# Editing a nanobody against phosphoribosylglycinamide formyltransferase

The target was phosphoribosylglycinamide formyltransferase from Bacteroidota.

Target sequence: MINIAIFASGGGSNSEIIIKHLPKLLQEKNTVAKVALILTNNANAGVLKIALANNIPTAILNLKDKTDDEVNETYFTFLKQHNITFIVLAGYLKKIPTAVINAYPQKIINIHPALLPAYGGAGMYGMHVHDAVVAANETQSGITIHFVDEVYDHGKIIFQATCLLEEGETGTSLAKKVLALEHENYSNVISYIISNFL

Starting nanobody, numbered sequentially along the chain: QVQLVESGGGLVQPGGRLRLSCAASGFTFRGFPSQWYRQSPGTERELVAAITGSGDLTDYGDSVKGRFTISRDNAKTTVYLEMNSLKPEDTATYYCSAFSGSKTYWGRGTQVTVSS

This is the structural model for those sequences.
């Protein structure tokens, strides 16, 4: 049994698609897996309504004013309680503690809305990425799905998909294109990783 | 549209070596994870090796680990399988595959025969 946790901080459009499609994809490949936990740092996150509607347990982390050890314990309490074996980041805005990364080697993946290694690292999130791509007059952008390590967006790259920038492309119009790539690909790539890389 | 063409198969003696190539067409191949599979008559297709789109991570079937190496050259849109210390049980048709996010593309295969 592969018990998947989705970490999210916001509305959860990627989380919703993963919840609805991933178990079906994995069952078609004779893999016994489920989304066993939605974990968030934000008690007001829209993903919590999605979890409720789909009968998925939730964890709301309170990380404020905690030591590194207390933060680690907070994560591990929920991860162990739900027997989590694989972690999917889907719009999660908090850094994953090194202790959690070390406990889940090659078991934590993220999606970044650019063609890494370009447009990664500190400060490169959300609209900042798309505005930077447009400002640089790039001809293409896309998504990168990668394993998570201790350094922002430096983990090993698993998959990339591209889209073209059109004349007159804005950060906003590019964001919509890239989000569509995320929705189209993330569940399929998660299924692929679980089936082909363990 | 992605097309995959394998080459480099042939007849080789036990202990020998071969290098398989998988030439791909299509710009998006550079971000696509790729694999080598093999199939002997009367068996199911077996995963031999896998490589991420960037080439940074590889994995191998237990029977070939330490003997086979998968690699890729994304500038040439080509994936390789270096096969060393070949054994008669490595005899199979070898297939290259690439995962586009929506489907898996397959080559037509190249025959490898390891025999005295």

All structures and changes in binding described here were computed, and none was tested by experiment.

## Mutant 1: G31L/F99P

As a result of G31L/F99P, predicted affinity fell below that of the starting nanobody, which remained the working design. Binder Gly31, in CDR1, had formed a backbone hydrogen bond with target Gln160, while Phe99, in CDR3, had rested against a target helix at Asn188, Val189 and Tyr192. The mutant could not be placed reliably on the target. Proline removes the aromatic surface and restricts the backbone, a plausible cost, but the effects of the two edits were not separated.

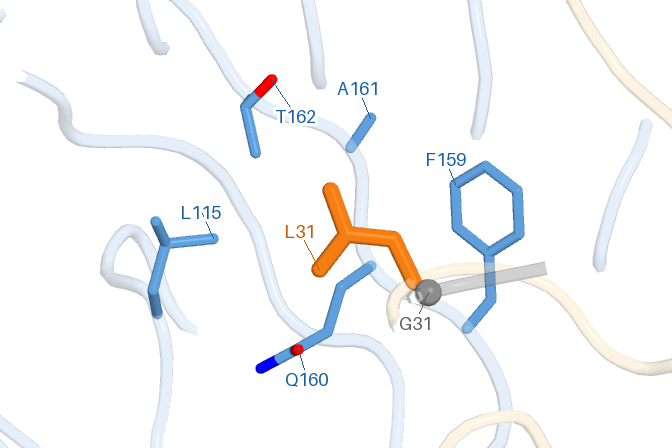
G31L overlaid on the earlier pose, with the old residue gray, the new one orange and target residues, including Leu115, Gln160 and Thr162, blue. These views use one predicted model apiece and draw its polar contacts as dashes; only those that persist from model to model count as bonds in the text.

## Mutant 2: G31S

In silico, G31S lowered affinity for the target, and it was dropped. The bond from binder Gly31 to target Gln160 used only backbone atoms, so serine could in principle have preserved it. Its small polar side chain may have offered nothing useful here, but without a dependable model of the complex the loss went unexplained.

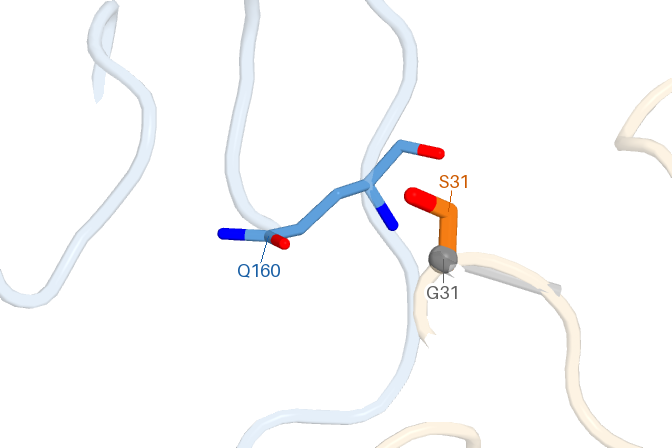
G31S in the binder, beside target Gln160.

## Mutant 3: I51Y

With I51Y in place, the binder was expected to bind less well, and isoleucine was retained. Ile51, in CDR2, had only grazed target Phe197, and the tyrosine's contacts were uncertain. So marginal a contact hardly explained the result, though the larger ring may have disturbed the binder's own packing.

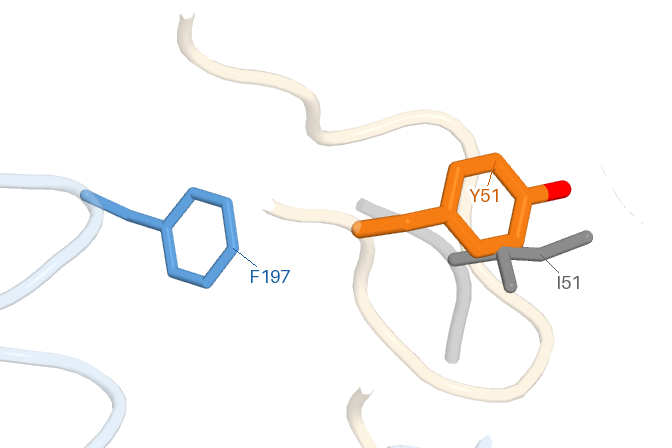
I51Y in the binder, with target Phe197.

## Mutant 4: G53A/F99S

Modeled binding after G53A/F99S moved downward relative to the working design, which stayed unchanged. Gly53, in CDR2, had shared a backbone hydrogen bond with target Ile158, and binder Phe99 had covered target Asn188, Val189 and Tyr192. No trustworthy arrangement emerged for the mutant. Serine is probably too small and polar to replace the ring on that helix, although the pair did not isolate its effect.

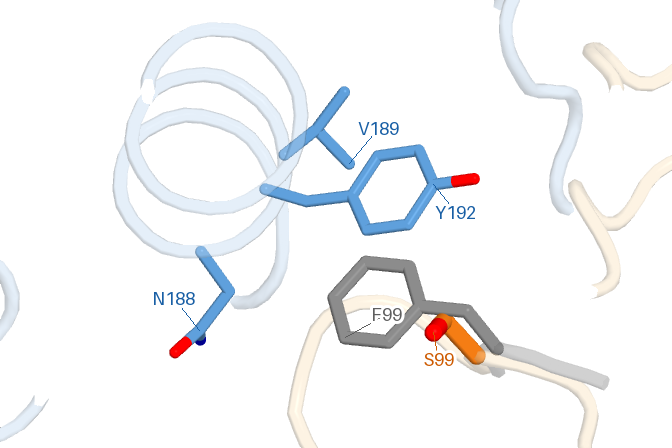
F99S in the binder, with target Asn188, Val189 and Tyr192.

## Mutant 5: I51Y/S100T

When introduced together, I51Y/S100T impaired predicted binding, and neither edit was kept. Binder Ile51 had lain at the edge of target Phe197, and Ser100, in CDR3, had brushed target Phe159 and Asn185. The mutant's binding mode was unresolved. Since I51Y had been unfavorable alone, the result showed only that threonine did not rescue it.

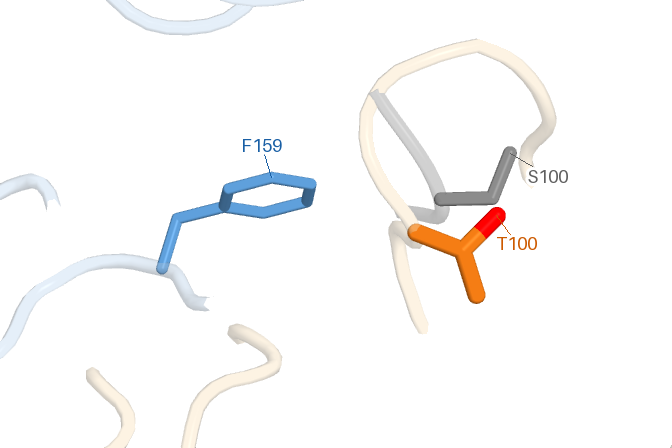
S100T in the binder, near target Phe159.

## Mutant 6: L57F

As a result of L57F, computed affinity declined, and leucine stayed. Leu57, in CDR2, had sat against target Gln106 and Phe147, whereas the mutant had no well-defined placement. Both side chains are hydrophobic, so the rigid ring may have fitted poorly where a smaller, branched group had been accommodated.

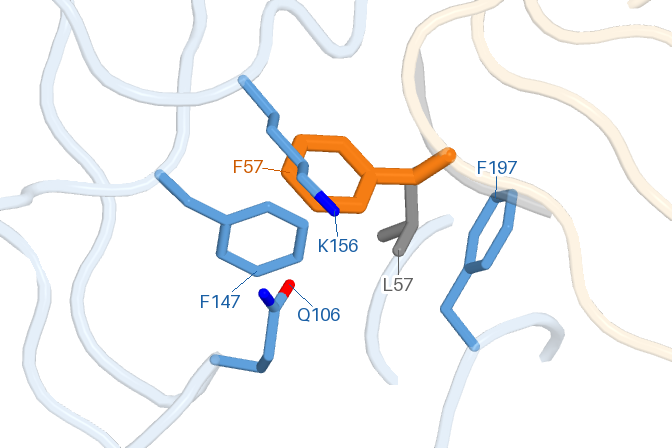
L57F overlaid on the earlier pose, with target Gln106, Phe147, Lys156 and Phe197.

## Mutant 7: S100N

In silico, S100N reduced affinity, and the edit was set aside. Binder Ser100 had made only glancing contact with target Phe159 and Asn185, and the new contacts could not be assigned. The longer amide might have altered CDR3, but the contacts offered no clear cause.

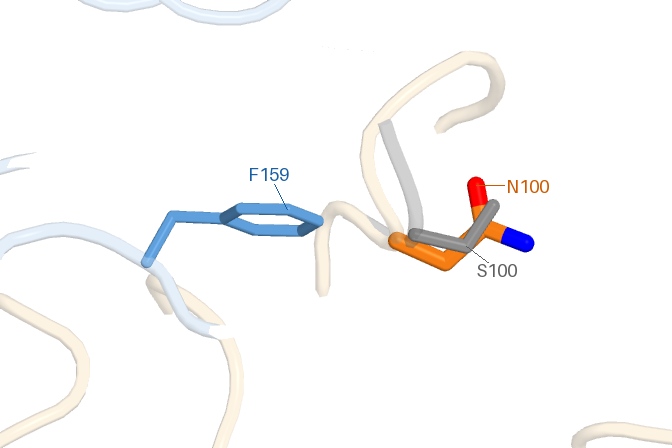
S100N in the binder, near target Phe159.

## Mutant 8: D56Q

With D56Q in place, the binder was predicted to bind worse, so aspartate remained. Asp56, in CDR2, had leaned against target Lys156. Glutamine removes the negative charge beside that lysine and may have weakened an electrostatic attraction. This was only an inference, as no salt bridge had been identified and the mutant's orientation was uncertain.

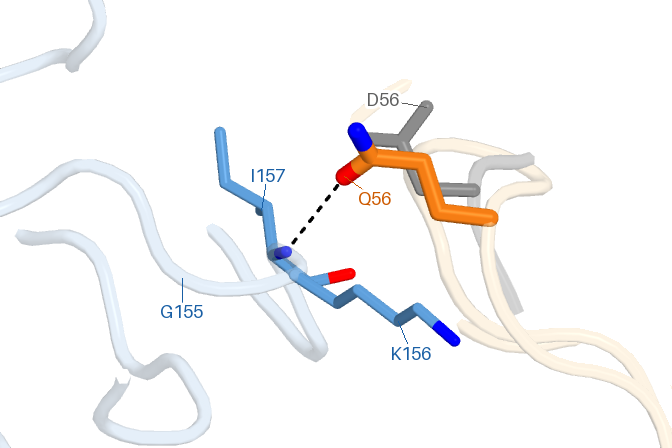
D56Q in the binder, with target Gly155, Lys156 and Ile157.

## Mutant 9: S100A

Per the model, binding moved downward after S100A, leaving the starting sequence as the working design. The complex was too uncertain to show what replaced the serine's faint contacts with target Phe159 and Asn185. With both a smaller and a larger residue unfavorable, serine's compact hydroxyl may have helped shape CDR3.

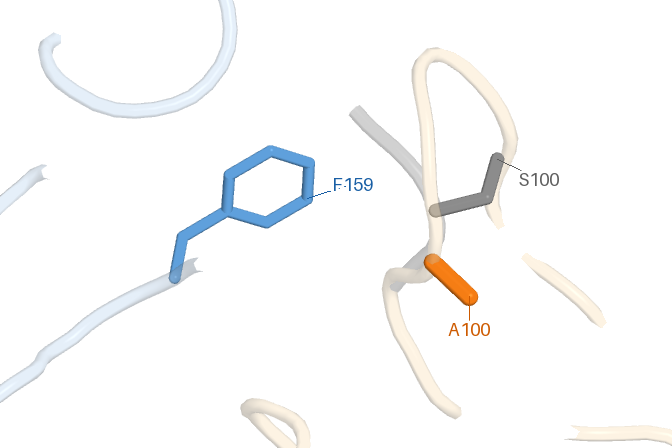
S100A in the binder, near target Phe159.

## Mutant 10: D59H

With D59H, the binder was predicted to hold the target far more firmly, and this mutant became the working design. Asp59, in CDR2, had contacted target Phe197. Histidine kept that contact and also reached target Asn196, near the end of the same helix. A carboxylate is costly to shield from water against a phenyl ring, whereas a largely neutral imidazole suits both aromatic and amide neighbors. Removal of the charge and the broader contact may both have contributed.

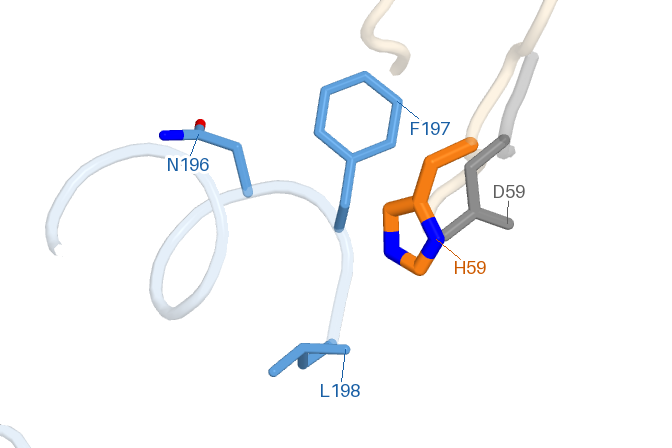
D59H in the binder, with target Asn196, Phe197 and Leu198.

## Mutant 11: G101S

When introduced into the D59H design, G101S impaired modeled binding and was not adopted. The backbone of Gly101, in CDR3, had hydrogen-bonded to target Asn188. Serine bonded to target Asn185 instead, and binder Phe99 gained contact with target Phe159. These additions apparently did not repay the loss of the original bond, or of a loop shape that glycine allowed.

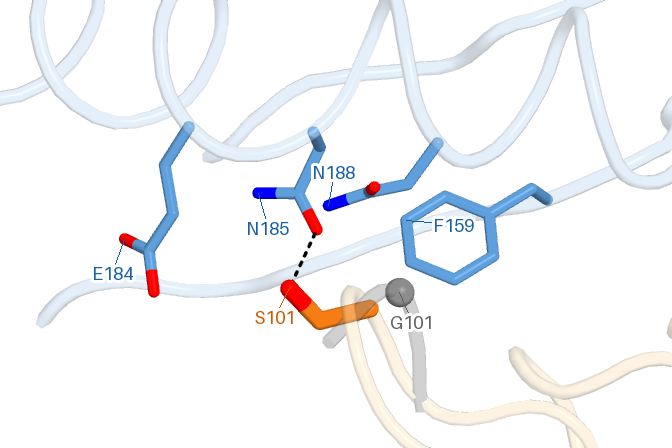
G101S in the binder, with target Phe159, Glu184, Asn185 and Asn188.

## Mutant 12: G53F/G101F

As a result of G53F/G101F, predicted affinity decreased, and the working design kept both glycines. Binder Phe53 lay against target Ile157 but lacked the backbone bond to Ile158. Binder Phe101 gave up the bond to target Asn188 and merely skimmed Phe159 and Asn185.

Elsewhere, binder Phe29 met target Thr162, and binder Ser54 and Ser102 gained hydrogen bonds to the target backbone at Ile157 and Glu184, respectively. The bulky rings seemed to have rearranged the loops without net benefit, though neither could be blamed individually.

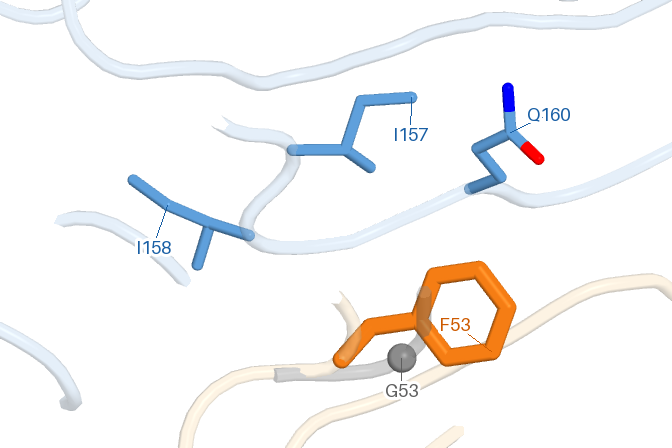
G53F in the binder, with target Ile157, Ile158 and Gln160.

## Mutant 13: G31M

In silico, G31M raised affinity, and it joined D59H in the working design. Binder Met31 preserved the backbone bond to target Gln160 and added packing against Gln160 and Thr162. Binder Ala50 also reached target Asn196, and the backbone of binder Asp56 bonded to target Lys156. In exchange, binder Gly53 lost its bond to target Ile158, and Ser54 its packing against target Ile157.

A long, flexible side chain could plausibly lie along this strand where serine had been too short. Leucine had appeared only alongside F99P, so its own suitability remained open.

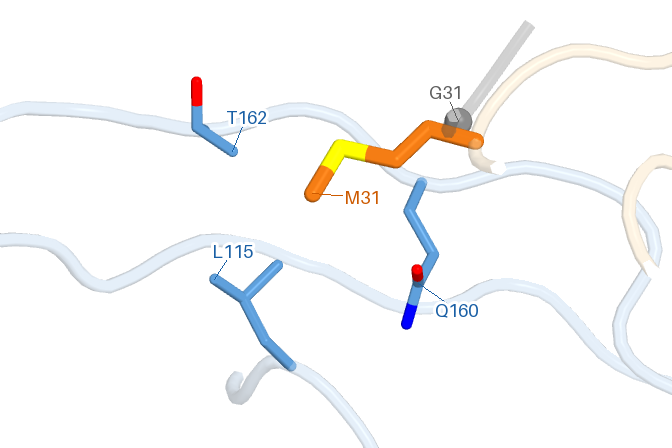
G31M in the binder, with target Leu115, Gln160 and Thr162.

## Mutant 14: T52I/S102T

With T52I/S102T in place, the binder was expected to bind better, and both edits were carried forward. Thr52, in CDR2, had touched target Ile158 and Phe197, and isoleucine extended that footprint to Phe147, Lys156 and Ile157. In CDR3, Ser102 had scarcely reached target Asn185 and Asn188, whereas threonine settled against Glu184.

Binder Gly53 recovered its backbone bond to target Ile158, and binder Ser54 gained a backbone bond and packing with target Ile157, although binder Ala50 lost contact with target Asn196. Isoleucine probably suited the largely hydrophobic patch, but the gain belonged to the pair.

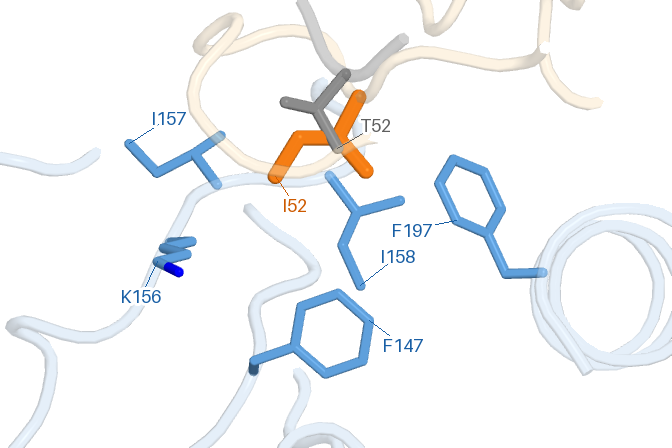
T52I in the binder, with target Phe147, Lys156, Ile157, Ile158 and Phe197.

## Mutant 15: S34M/G53A

Modeled binding after S34M/G53A moved upward, and the mutant became the working design. Binder Ala53 retained glycine's backbone bond to target Ile158 and added both a backbone bond and packing with Ile157. Position 34, in CDR1, remained on the fringe of target Tyr192.

The contacts pointed toward alanine, although an effect of Met34 within the binder could not be excluded. The result also suggested that F99S had been the liability in G53A/F99S, with the caveat that the surrounding sequence had since changed.

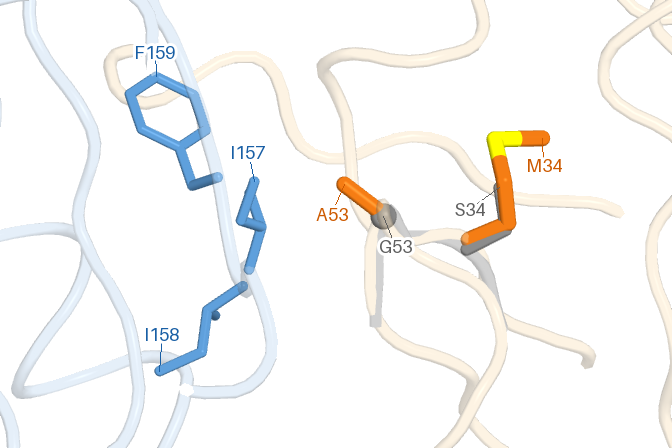
S34M/G53A in the binder, with target Ile157, Ile158 and Phe159.

## The final design

The best design carried G31M/S34M/T52I/G53A/D59H/S102T. It was predicted to bind far better than the starting nanobody, and its interface was modeled with confidence.

Final sequence: QVQLVESGGGLVQPGGRLRLSCAASGFTFRMFPMQWYRQSPGTERELVAAIIASGDLTHYGDSVKGRFTISRDNAKTTVYLEMNSLKPEDTATYYCSAFSGTKTYWGRGTQVTVSS

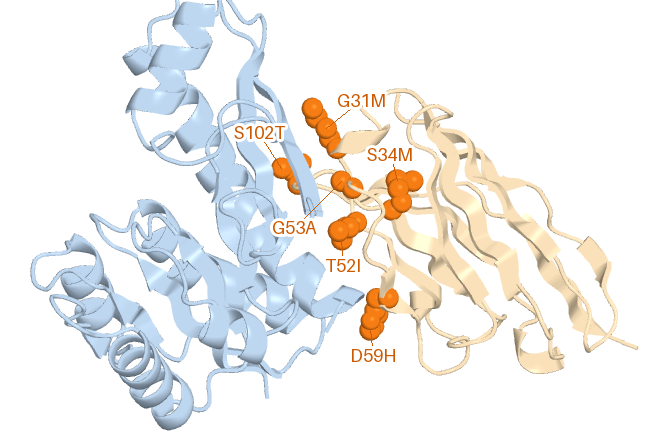
The final complex, with the target pale blue, the binder pale orange and the side chains that differ from the start as orange spheres.

## What the target favored in a binder

The predictions favored backbone pairing with target Ile157, Ile158 and Gln160, reinforced by side-chain packing. This was best supplied by a long, flexible, nonpolar residue at binder position 31 and small residues at 53 and 54. Around target Phe147, Ile158 and Phe197, the preferred binder had branched aliphatic side chains at 52 and 57. Histidine in place of aspartate at 59, against target Asn196 and Phe197, gave the largest predicted gain.

Along the target helix, the favored design retained aromatic Phe99 against Asn188, Val189 and Tyr192, and Gly101 bonded to target Asn188, while adding Thr102 against target Glu184. Binder Phe32 and Pro33 covered target Phe159, and binder Gln35 and Tyr37 hydrogen-bonded to target Tyr192 and Asn196, respectively, though these positions were never varied.

In the binder, the predictions disfavored serine at 31 or 101, larger aromatic rings at 51 or 57, glutamine for acidic Asp56, and the tested replacements of Ser100. Evidence against removing Phe99, or placing phenylalanine at 53 and 101, came only from paired edits. Extra contacts alone were not enough, and the favored changes generally extended packing while the edited residue kept its main existing interactions.